The target was an ATP-binding cassette domain-containing protein from Microbacteriaceae, possibly a single domain of it. Its site combined helices, loops and a short stretch of strand.

Target sequence: MSLAPPIATLSAGRIDRAGRSILHDVGLTIPASSLTVVTGANGSGKSTLLLALAGLHPLSNGTLTIADGARRALVLQRSAVTDALPLTVANVVAMGRWFPSRQRDRRRDCLIIAESVSAVGLRGLEKASLSTLSGGQRQRALLAQGLAQRAEILLLDEPAASLDQDGNALLARCIERERARGVAVVLVTHDPVDGLNATQRLHVSAGHVARVA

The binder was a nanobody, and it began as: EVQLVESGGGLVQPGGSLRLSCAASGVTFGVIIPGWFRQAPGKGREFVATHYNIGGSSRTNYADSVKGRFTISRDNAGNSVYLQMNSLRAEDTAVYYCLFTIPVSRHVLALINYWGQGTQVTVSS

The predicted pose of the binder on its target:
């Protein structure tokens, strides 16, 4: 019997931006099938930590180790541009199947897209323009796009920000399903999200990341 | 680091033409969704044109105000996008911004929106 190995490890991570230290000496280990919830005030560095885990923000010091072959899905908080583009729900979710090195399997992609749309409660709205959706529905479309990636690590930036209680329950069920699939989920949030069964909880304050029971 | 640089703006008389270009650097993969937006003085940014191919479906979309006058196009490498603007009107005066939505790397699929710094188009007699 063996413990599940970590899928991502950040060791002594330092993150600077514009000559200013944003995060200092950050260590964390992310197991497969886990949920890591990162809280902190706006401006604390929590989104910067998420971008670093995604490989989008270089470390000034320390290392990030990702399990060999692991893919990362990054679902950003709603973008004003997404609202302005004439995209349907199906268009947005299908973008999750556009992993550059992927061998395309059209039938499998169609099934995954349909499953992802249904999982976020948008069945029947596949042809709806994002511009006609509520903020919560748009956020669920972005989540479905992330789910459709079938990545090993799912990184969620404020995924509950535009959701009501029903949307929060949907988010929690989606996370549980992904964890059952072996996916490691990292979620950053300003506000508490009900119904999450976190493996670990982290708090970011003044550039420091601390584990909170 | 991904950077987008717009060019081709300038001063033109009504009825004239301009061709805007947007060149991406620091991109390791092709852009998914190129687009053009504009911002007139005192107004918010508004959509102008996009061309995308998602799930084998190719679409080109234009704002109603520019249909028939503007054409979006893209080079073969996918790192440059163009906006041909014909029959220009005073109301087309704005700073024009390009947008690329880009996957990050072979191992990270994030759909990140990158904006250029803008290029001024002024239509004045």
């Amino acid at each position: 019997m063996s413990l599940a190995p970590p899928i991502a490890t950040l060791s002594a991570g330092r993150i600077d931006r514009a000559g200013r230290s944003i995060l200092h000496d950050v260590g964390l280990t992310i197991p497969a099938s886990s949920l890591t919830v990162v809280t902190g005030a706006n401006g604390s560095g929590k989104s910067t930590l998420l971008l670093a885990l995604a490989g989008l923000h270089p470390l000034s010091n320390g290392t990030l180790t990702i399990a060999d072959g692991a893919r990362r899905a990054l679902v950003l908080q709603r973008s004003a541009v997404t609202d302005a583009l004439p995209l349907t729900v199906a268009n947005v979710v299908a973008m999750g199947r556009w992993f550059p090195s992927r061998q395309r399997d059209r039938r499998r992609d169609c099934l995954i897209i349909a499953e992802s749309v249904s999982a976020v409660g948008l069945r029947g709205l596949e042809k709806a323009s994002l511009s006609t959706l509520s903020g919560g529905q748009r956020q669920r479309a972005l989540l479905a796009q992330g789910l459709a990636q079938r990545a090993e690590i799912l990184l969620l930036d404020e995924p509950a920000a535009s959701l009501d209680q029903d949307g929060n329950a949907l988010l929690a069920r989606c996370i549980e399903r992904e964890r059952a699939r072996g996916v490691a989920v990292v979620l950053v949030t300003h506000d508490p999200v009900d119904g999450l069964n976190a493996t670990q909880r982290l708090h970011v304050s003044a550039g420091h990341v601390a584990r909170v029971a | 680091e991904v950077q987008l640089v717009e060019s081709g703006g300038g001063l033109v008389q009504p009825g004239g033409s301009l061709r805007l270009s947007c060149a991406a650097s620091g991109v390791t993969f092709g852009v998914i969704i190129p687009g053009w937006f504009r911002q007139a003085p005192g107004k918010g940014r508004e959509f102008v044109a996009t061309h995308y191919n998602i799930g084998g479906s190719s679409r080109t979309n234009y704002a109603d105000s520019v249909k028939g006058r503007f054409t979006i196009s893209r080079d073969n490498a996918g790192n440059s996008v163009y906006l041909q603007m014909n029959s220009l009107r005073a109301e087309d005066t704005a700073v024009y911004y390009c947008l690329f939505t880009i996957p990050v790397s072979r191992h990270v699929l994030a759909l990140i929106n990158y904006w250029g710094q803008g290029t001024q188009v002024t239509v004045s007699s």

All structures came from a model, and the effects on binding were predicted from them, not measured. Residues are numbered sequentially along each chain, not by an antibody scheme. Each trial mutated the incumbent, the best nanobody so far.

Trial 1 made Tyr52→Leu in CDR2 and ranked better than the start. Tyrosine had rested against target Leu87 and Asn91, hydrogen-bonding to the latter, whereas leucine kept only Leu87. The hydrogen bond was apparently dispensable, although the contacts did not explain the gain. This design became the incumbent.

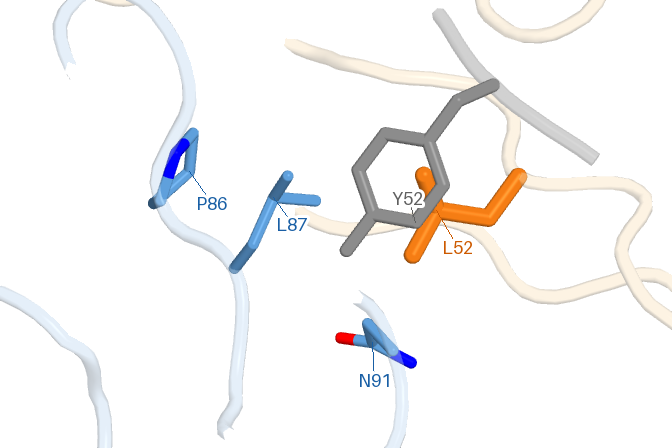
Tyr52→Leu beside target Pro86, Leu87 and Asn91, with the old side chain gray, the new one orange and target residues blue. Only one of the repeated predictions is pictured each time, with dashes for its possible hydrogen bonds; the text goes by what most predictions agree on, which may be fewer bonds.

Trial 2 combined Phe29→Tyr, Gly55→Ala, Arg106→Pro and Asn113→Glu, and predicted affinity was higher. In CDR3, Glu113 lay against target Ala80, Val81 and Thr82, hydrogen-bonding to the backbone of Thr82 where asparagine had bonded to that of Ala80. The other new residues only grazed the target. Glutamate's longer reach may have helped, but its effect was not isolated. All four were kept.

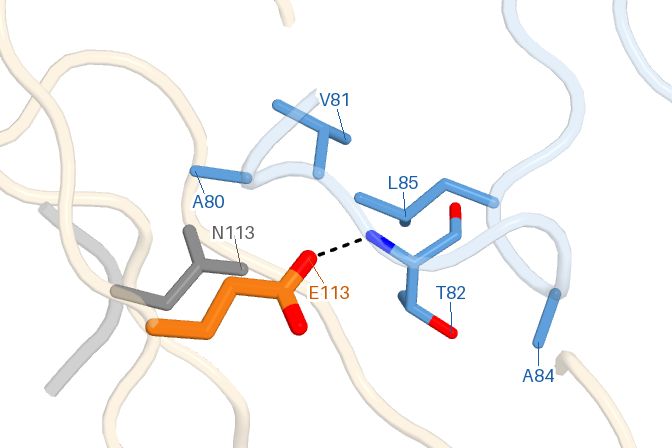
Asn113→Glu near target Ala80, Val81 and Thr82.

Trial 3, with Tyr29→Leu, Ile32→Thr, Gly56→Arg and Leu109→Glu, scored far below the incumbent. Leu109 in CDR3 had nestled against target Met95, Phe99 and Gln145, and glutamate hardly engaged them. Thr32 in CDR1 also loosened the contact with target Trp98. Polar groups probably suited this largely hydrophobic surface poorly, and the set was discarded.

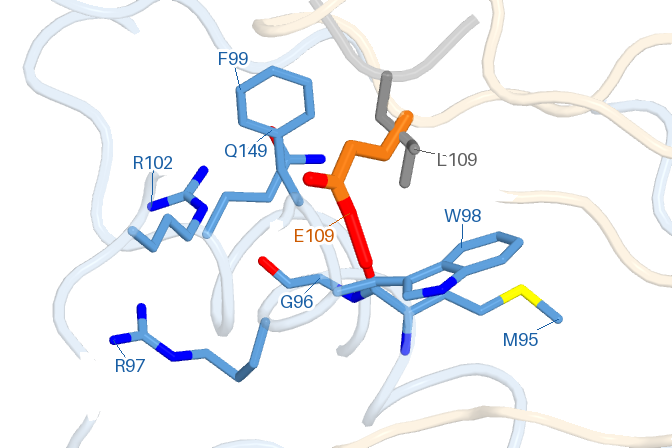
Leu109→Glu near target Met95, Trp98, Phe99 and Gln149.

Trial 4 paired Ile33→Val with His107→Arg; it ranked far worse and was dropped. In CDR1, Ile33 had spanned target Leu85, Leu87 and Met95, and the shorter valine missed Leu87. Binder Arg107 made a backbone hydrogen bond with target Arg72, which required no particular side chain, while binder Leu109 lost target Met95 and Gln145. Either mutation could have been responsible.

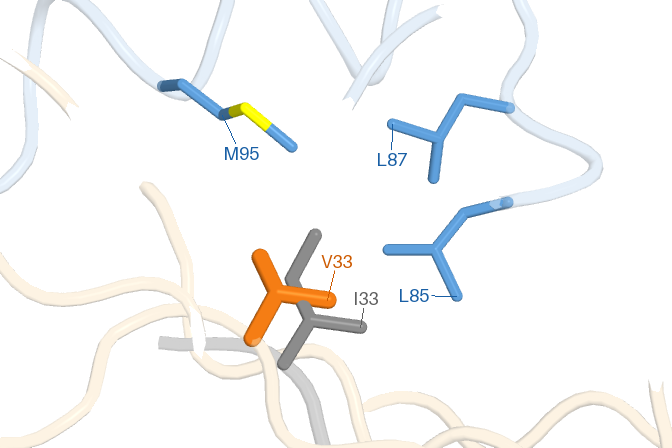
Ile33→Val with target Leu85, Leu87 and Met95.

In trial 5, Tyr29→Trp, Val108→Tyr and Leu109→Phe were predicted to diminish binding greatly. Phe109 retained leucine's partners, Tyr108 exchanged target Ala54 for Leu56 and Leu76, and Trp29 found no stable partner. The contacts did not explain so large a drop, though the bulky rings may have fitted poorly. The incumbent stood.

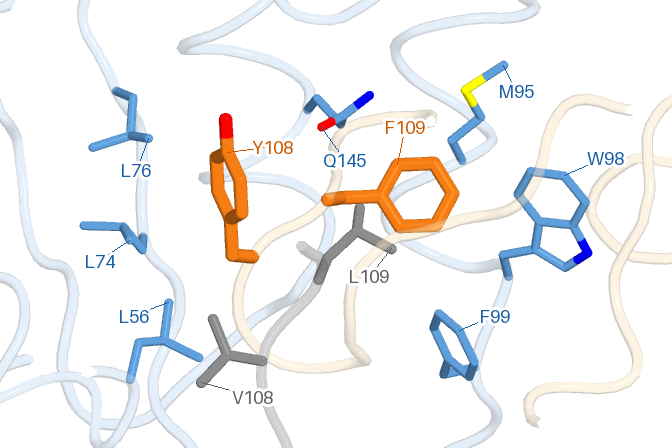
Leu109→Phe and Val108→Tyr among target Leu56, Leu74, Met95 and Phe99.

Trial 6 introduced Leu99→Val, His107→Asn and Leu109→Pro in CDR3, and predicted affinity was much lower. Val99 fell short of target Leu85, and Pro109 traded leucine's partners for target Gln149 alone. Asn107 met target Arg71 and bonded to the backbone of Arg72, seemingly too little to offset the lost hydrophobic packing. None was retained.

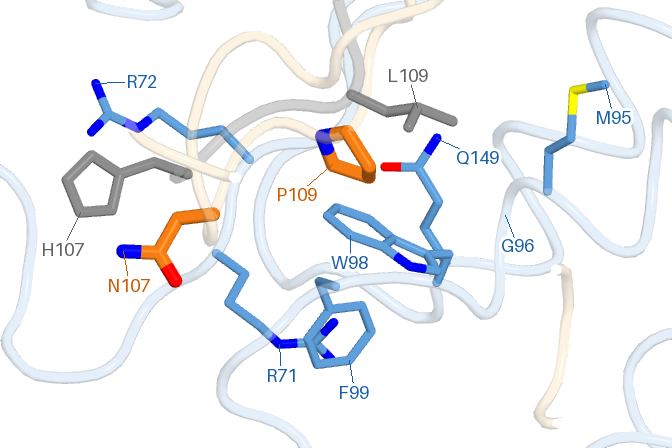
Leu109→Pro and His107→Asn near target Arg71, Arg72, Phe99 and Gln149.

Trial 7 brought Tyr29→Phe, Gly56→Tyr and Leu109→Asn, which scored below the incumbent and were set aside. Tyr56 hydrogen-bonded to target Asp109. Binder Asn109 bonded to the backbones of target Arg72 and Gly96 but gave up Met95 and Gln145. A buried polar group must shed its water, so the new bonds may not have repaid the loss of leucine.

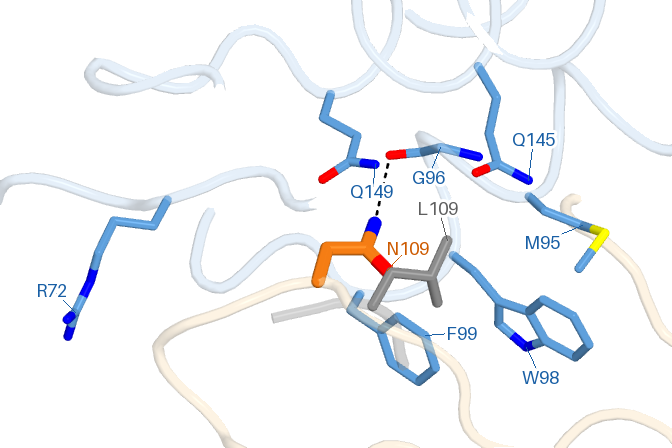
Leu109→Asn with target Arg72, Met95, Gly96 and Phe99.

Trial 8 made Ile32→Glu, Ile54→Gln, Thr101→Asp and Pro103→Thr, and the design ranked worse. Positions 32 and 103 both let go of target Trp98, and position 54 moved from target Ala94 and Met95 to Asn91. A new salt bridge from Asp101 to target Arg78 apparently could not compensate, and the incumbent remained.

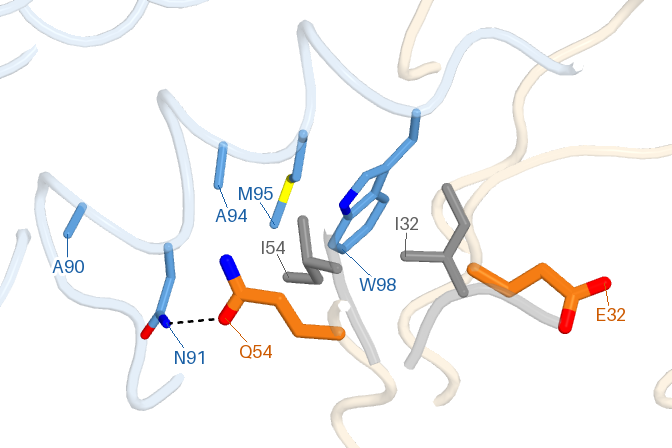
Ile54→Gln and Ile32→Glu near target Asn91, Ala94, Met95 and Trp98.

Trial 9 tested Ile32→Arg alone, and predicted affinity was lower. Isoleucine had leaned on target Trp98, whereas arginine made no lasting contact, although binder Ile33 and Ile54 now reached that ring. This single change suggested that a compact nonpolar side chain suited the spot better than a long charged one. Ile32 stayed.

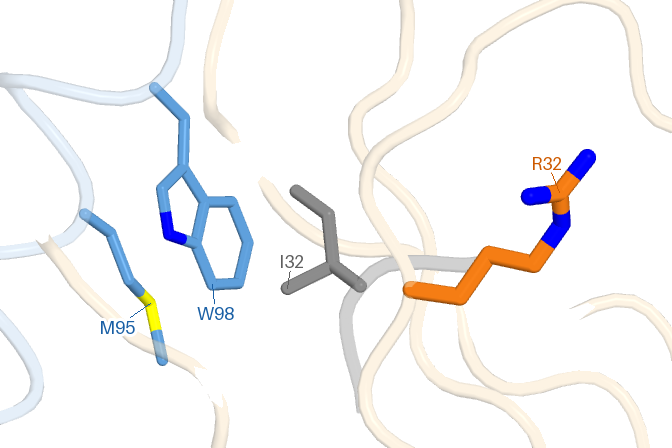
Ile32→Arg beside target Met95 and Trp98.

With Ile32→Pro and Ile33→Ser, trial 10 scored far below the incumbent. Pro32 only brushed target Trp98, and Ser33 lost target Leu85 and Leu87 while scarcely reaching Met95. Removing both isoleucines probably stripped CDR1 of its hydrophobic face. Neither mutation was kept.

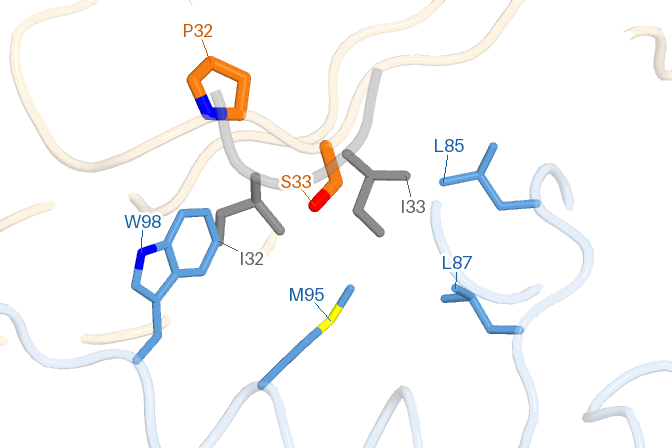
Ile33→Ser and Ile32→Pro with target Leu85, Leu87, Met95 and Trp98.

Trial 11, Ile54→Val in CDR2, ranked about level with the incumbent. Valine held target Ala94 and exchanged Met95 for Trp98, plausibly an even trade of nonpolar contacts. The incumbent was unchanged.

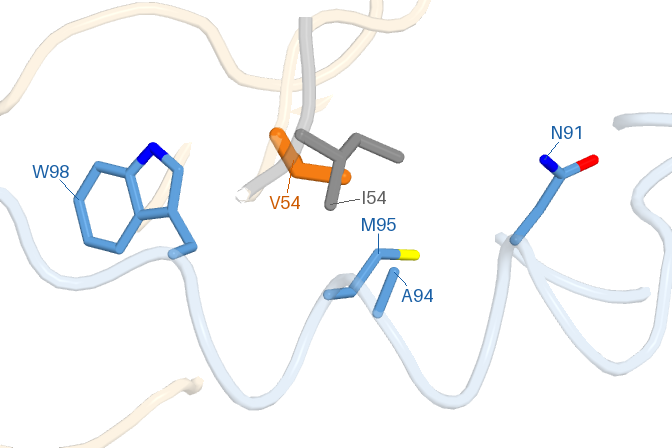
Ile54→Val near target Ala94, Met95 and Trp98.

Trial 12 joined Ile54→Val with Ser58→Thr and Thr101→Val, and was predicted to boost binding. Val54 touched target Ala94, Met95 and Trp98, while position 58 remained out of steady contact. In CDR3, Val101 settled against target Val81, which threonine had only skimmed. Since Val54 alone had been neutral, replacing the hydroxyl at 101 with a methyl was a plausible but unproven cause. All three were carried forward.

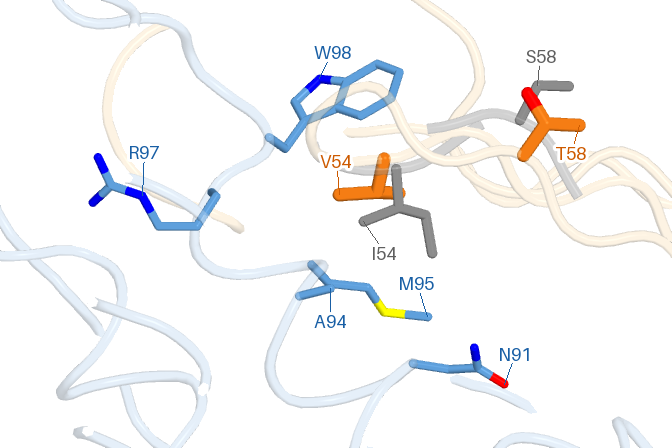
Ile54→Val and Ser58→Thr with target Asn91, Ala94, Met95 and Trp98.

Trial 13 made Pro34→Met in CDR1 and Ile112→Ala in CDR3, and scored above the incumbent. Neither position consistently touched the target before or after, so the contacts offered no explanation; an effect on loop shape was possible. Both joined the incumbent.

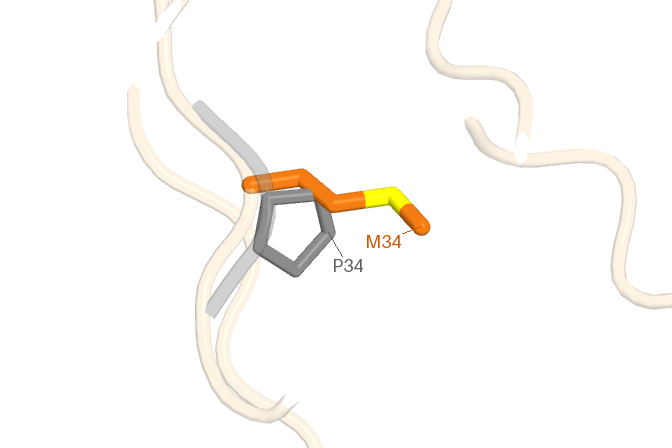
Pro34→Met, with no target residue near enough to be drawn.

In trial 14, Gly56→Lys left predicted affinity essentially unchanged. Glycine had skirted target Arg106 from CDR2, and lysine only brushed target Arg104 and Arg106, perhaps staying too exposed for the like charges to matter. It was not adopted.

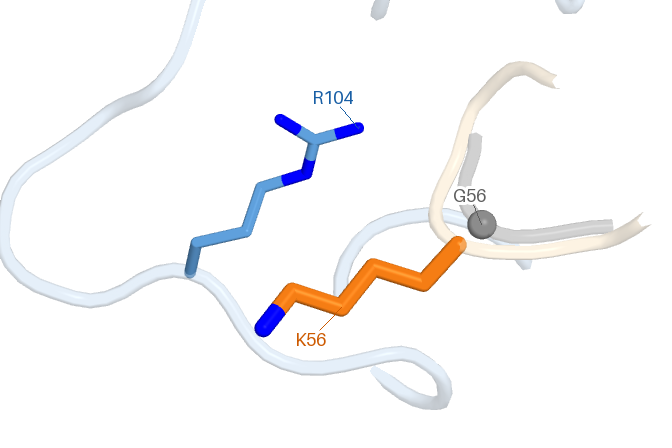
Gly56→Lys near target Arg104.

Trial 15 combined Tyr29→Asn, Ile33→Ser, Leu52→Phe and Leu109→Ile, and ranked far worse. Ser33 lost all of isoleucine's contacts, and Ile109 kept target Phe99 and Gln149 but not Met95, Trp98 or Gln145. Phe52 added target Leu87 and Met95, yet those losses probably outweighed the gain. The set was rejected.

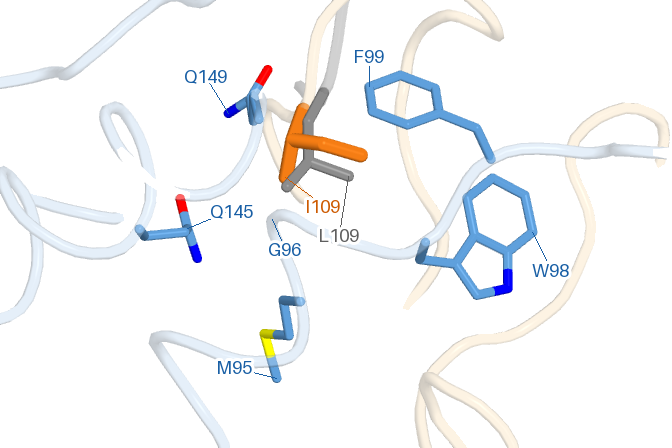
Leu109→Ile among target Met95, Trp98, Phe99, Gln145 and Gln149.

The best design overall came from trial 13 and ranked far better than the start, with a confidently predicted interface. It carried Phe29→Tyr, Pro34→Met, Tyr52→Leu, Ile54→Val, Gly55→Ala, Ser58→Thr, Thr101→Val, Arg106→Pro, Ile112→Ala and Asn113→Glu.

Final sequence: EVQLVESGGGLVQPGGSLRLSCAASGVTYGVIIMGWFRQAPGKGREFVATHLNVAGSTRTNYADSVKGRFTISRDNAGNSVYLQMNSLRAEDTAVYYCLFVIPVSPHVLALAEYWGQGTQVTVSS

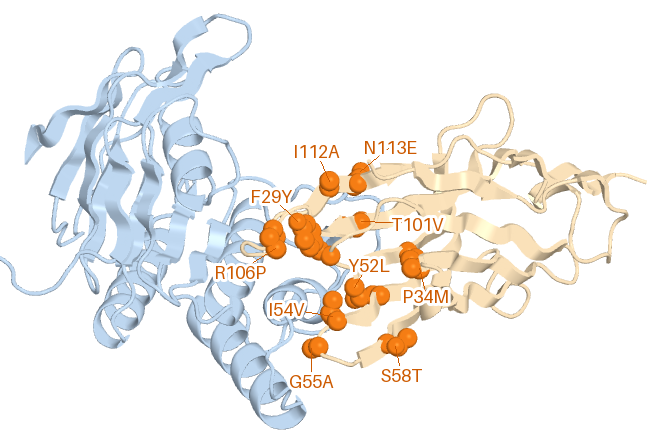
The whole final complex, with the target pale blue, the binder pale orange and side chains that differ from the start as orange spheres.

For this target, the predictions favored a mostly hydrophobic binding face rich in aliphatic side chains. Binder Leu109 fitted among target Met95, Trp98, Phe99, Gln145 and Gln149, binder Ile33 spanned target Leu85, Leu87 and Met95, and binder Ile32 covered target Met95 and Trp98. Every design that replaced one of these ranked worse, though only position 32 was tested alone.

Around that core, the favored binder had leucine rather than tyrosine at 52 and either valine or isoleucine at 54. Its Phe37, Phe47 and Leu99 gathered around target Leu85, its Pro103 met target Trp98, and its Val101 and Glu113 met target Val81, with the glutamate hydrogen-bonding to the backbone of target Thr82. The predictions argued against shortening the core side chains or making them polar or charged, and more tentatively against aromatic rings at 108 and 109. New hydrogen bonds or a salt bridge did not rescue designs that gave up core hydrophobic packing.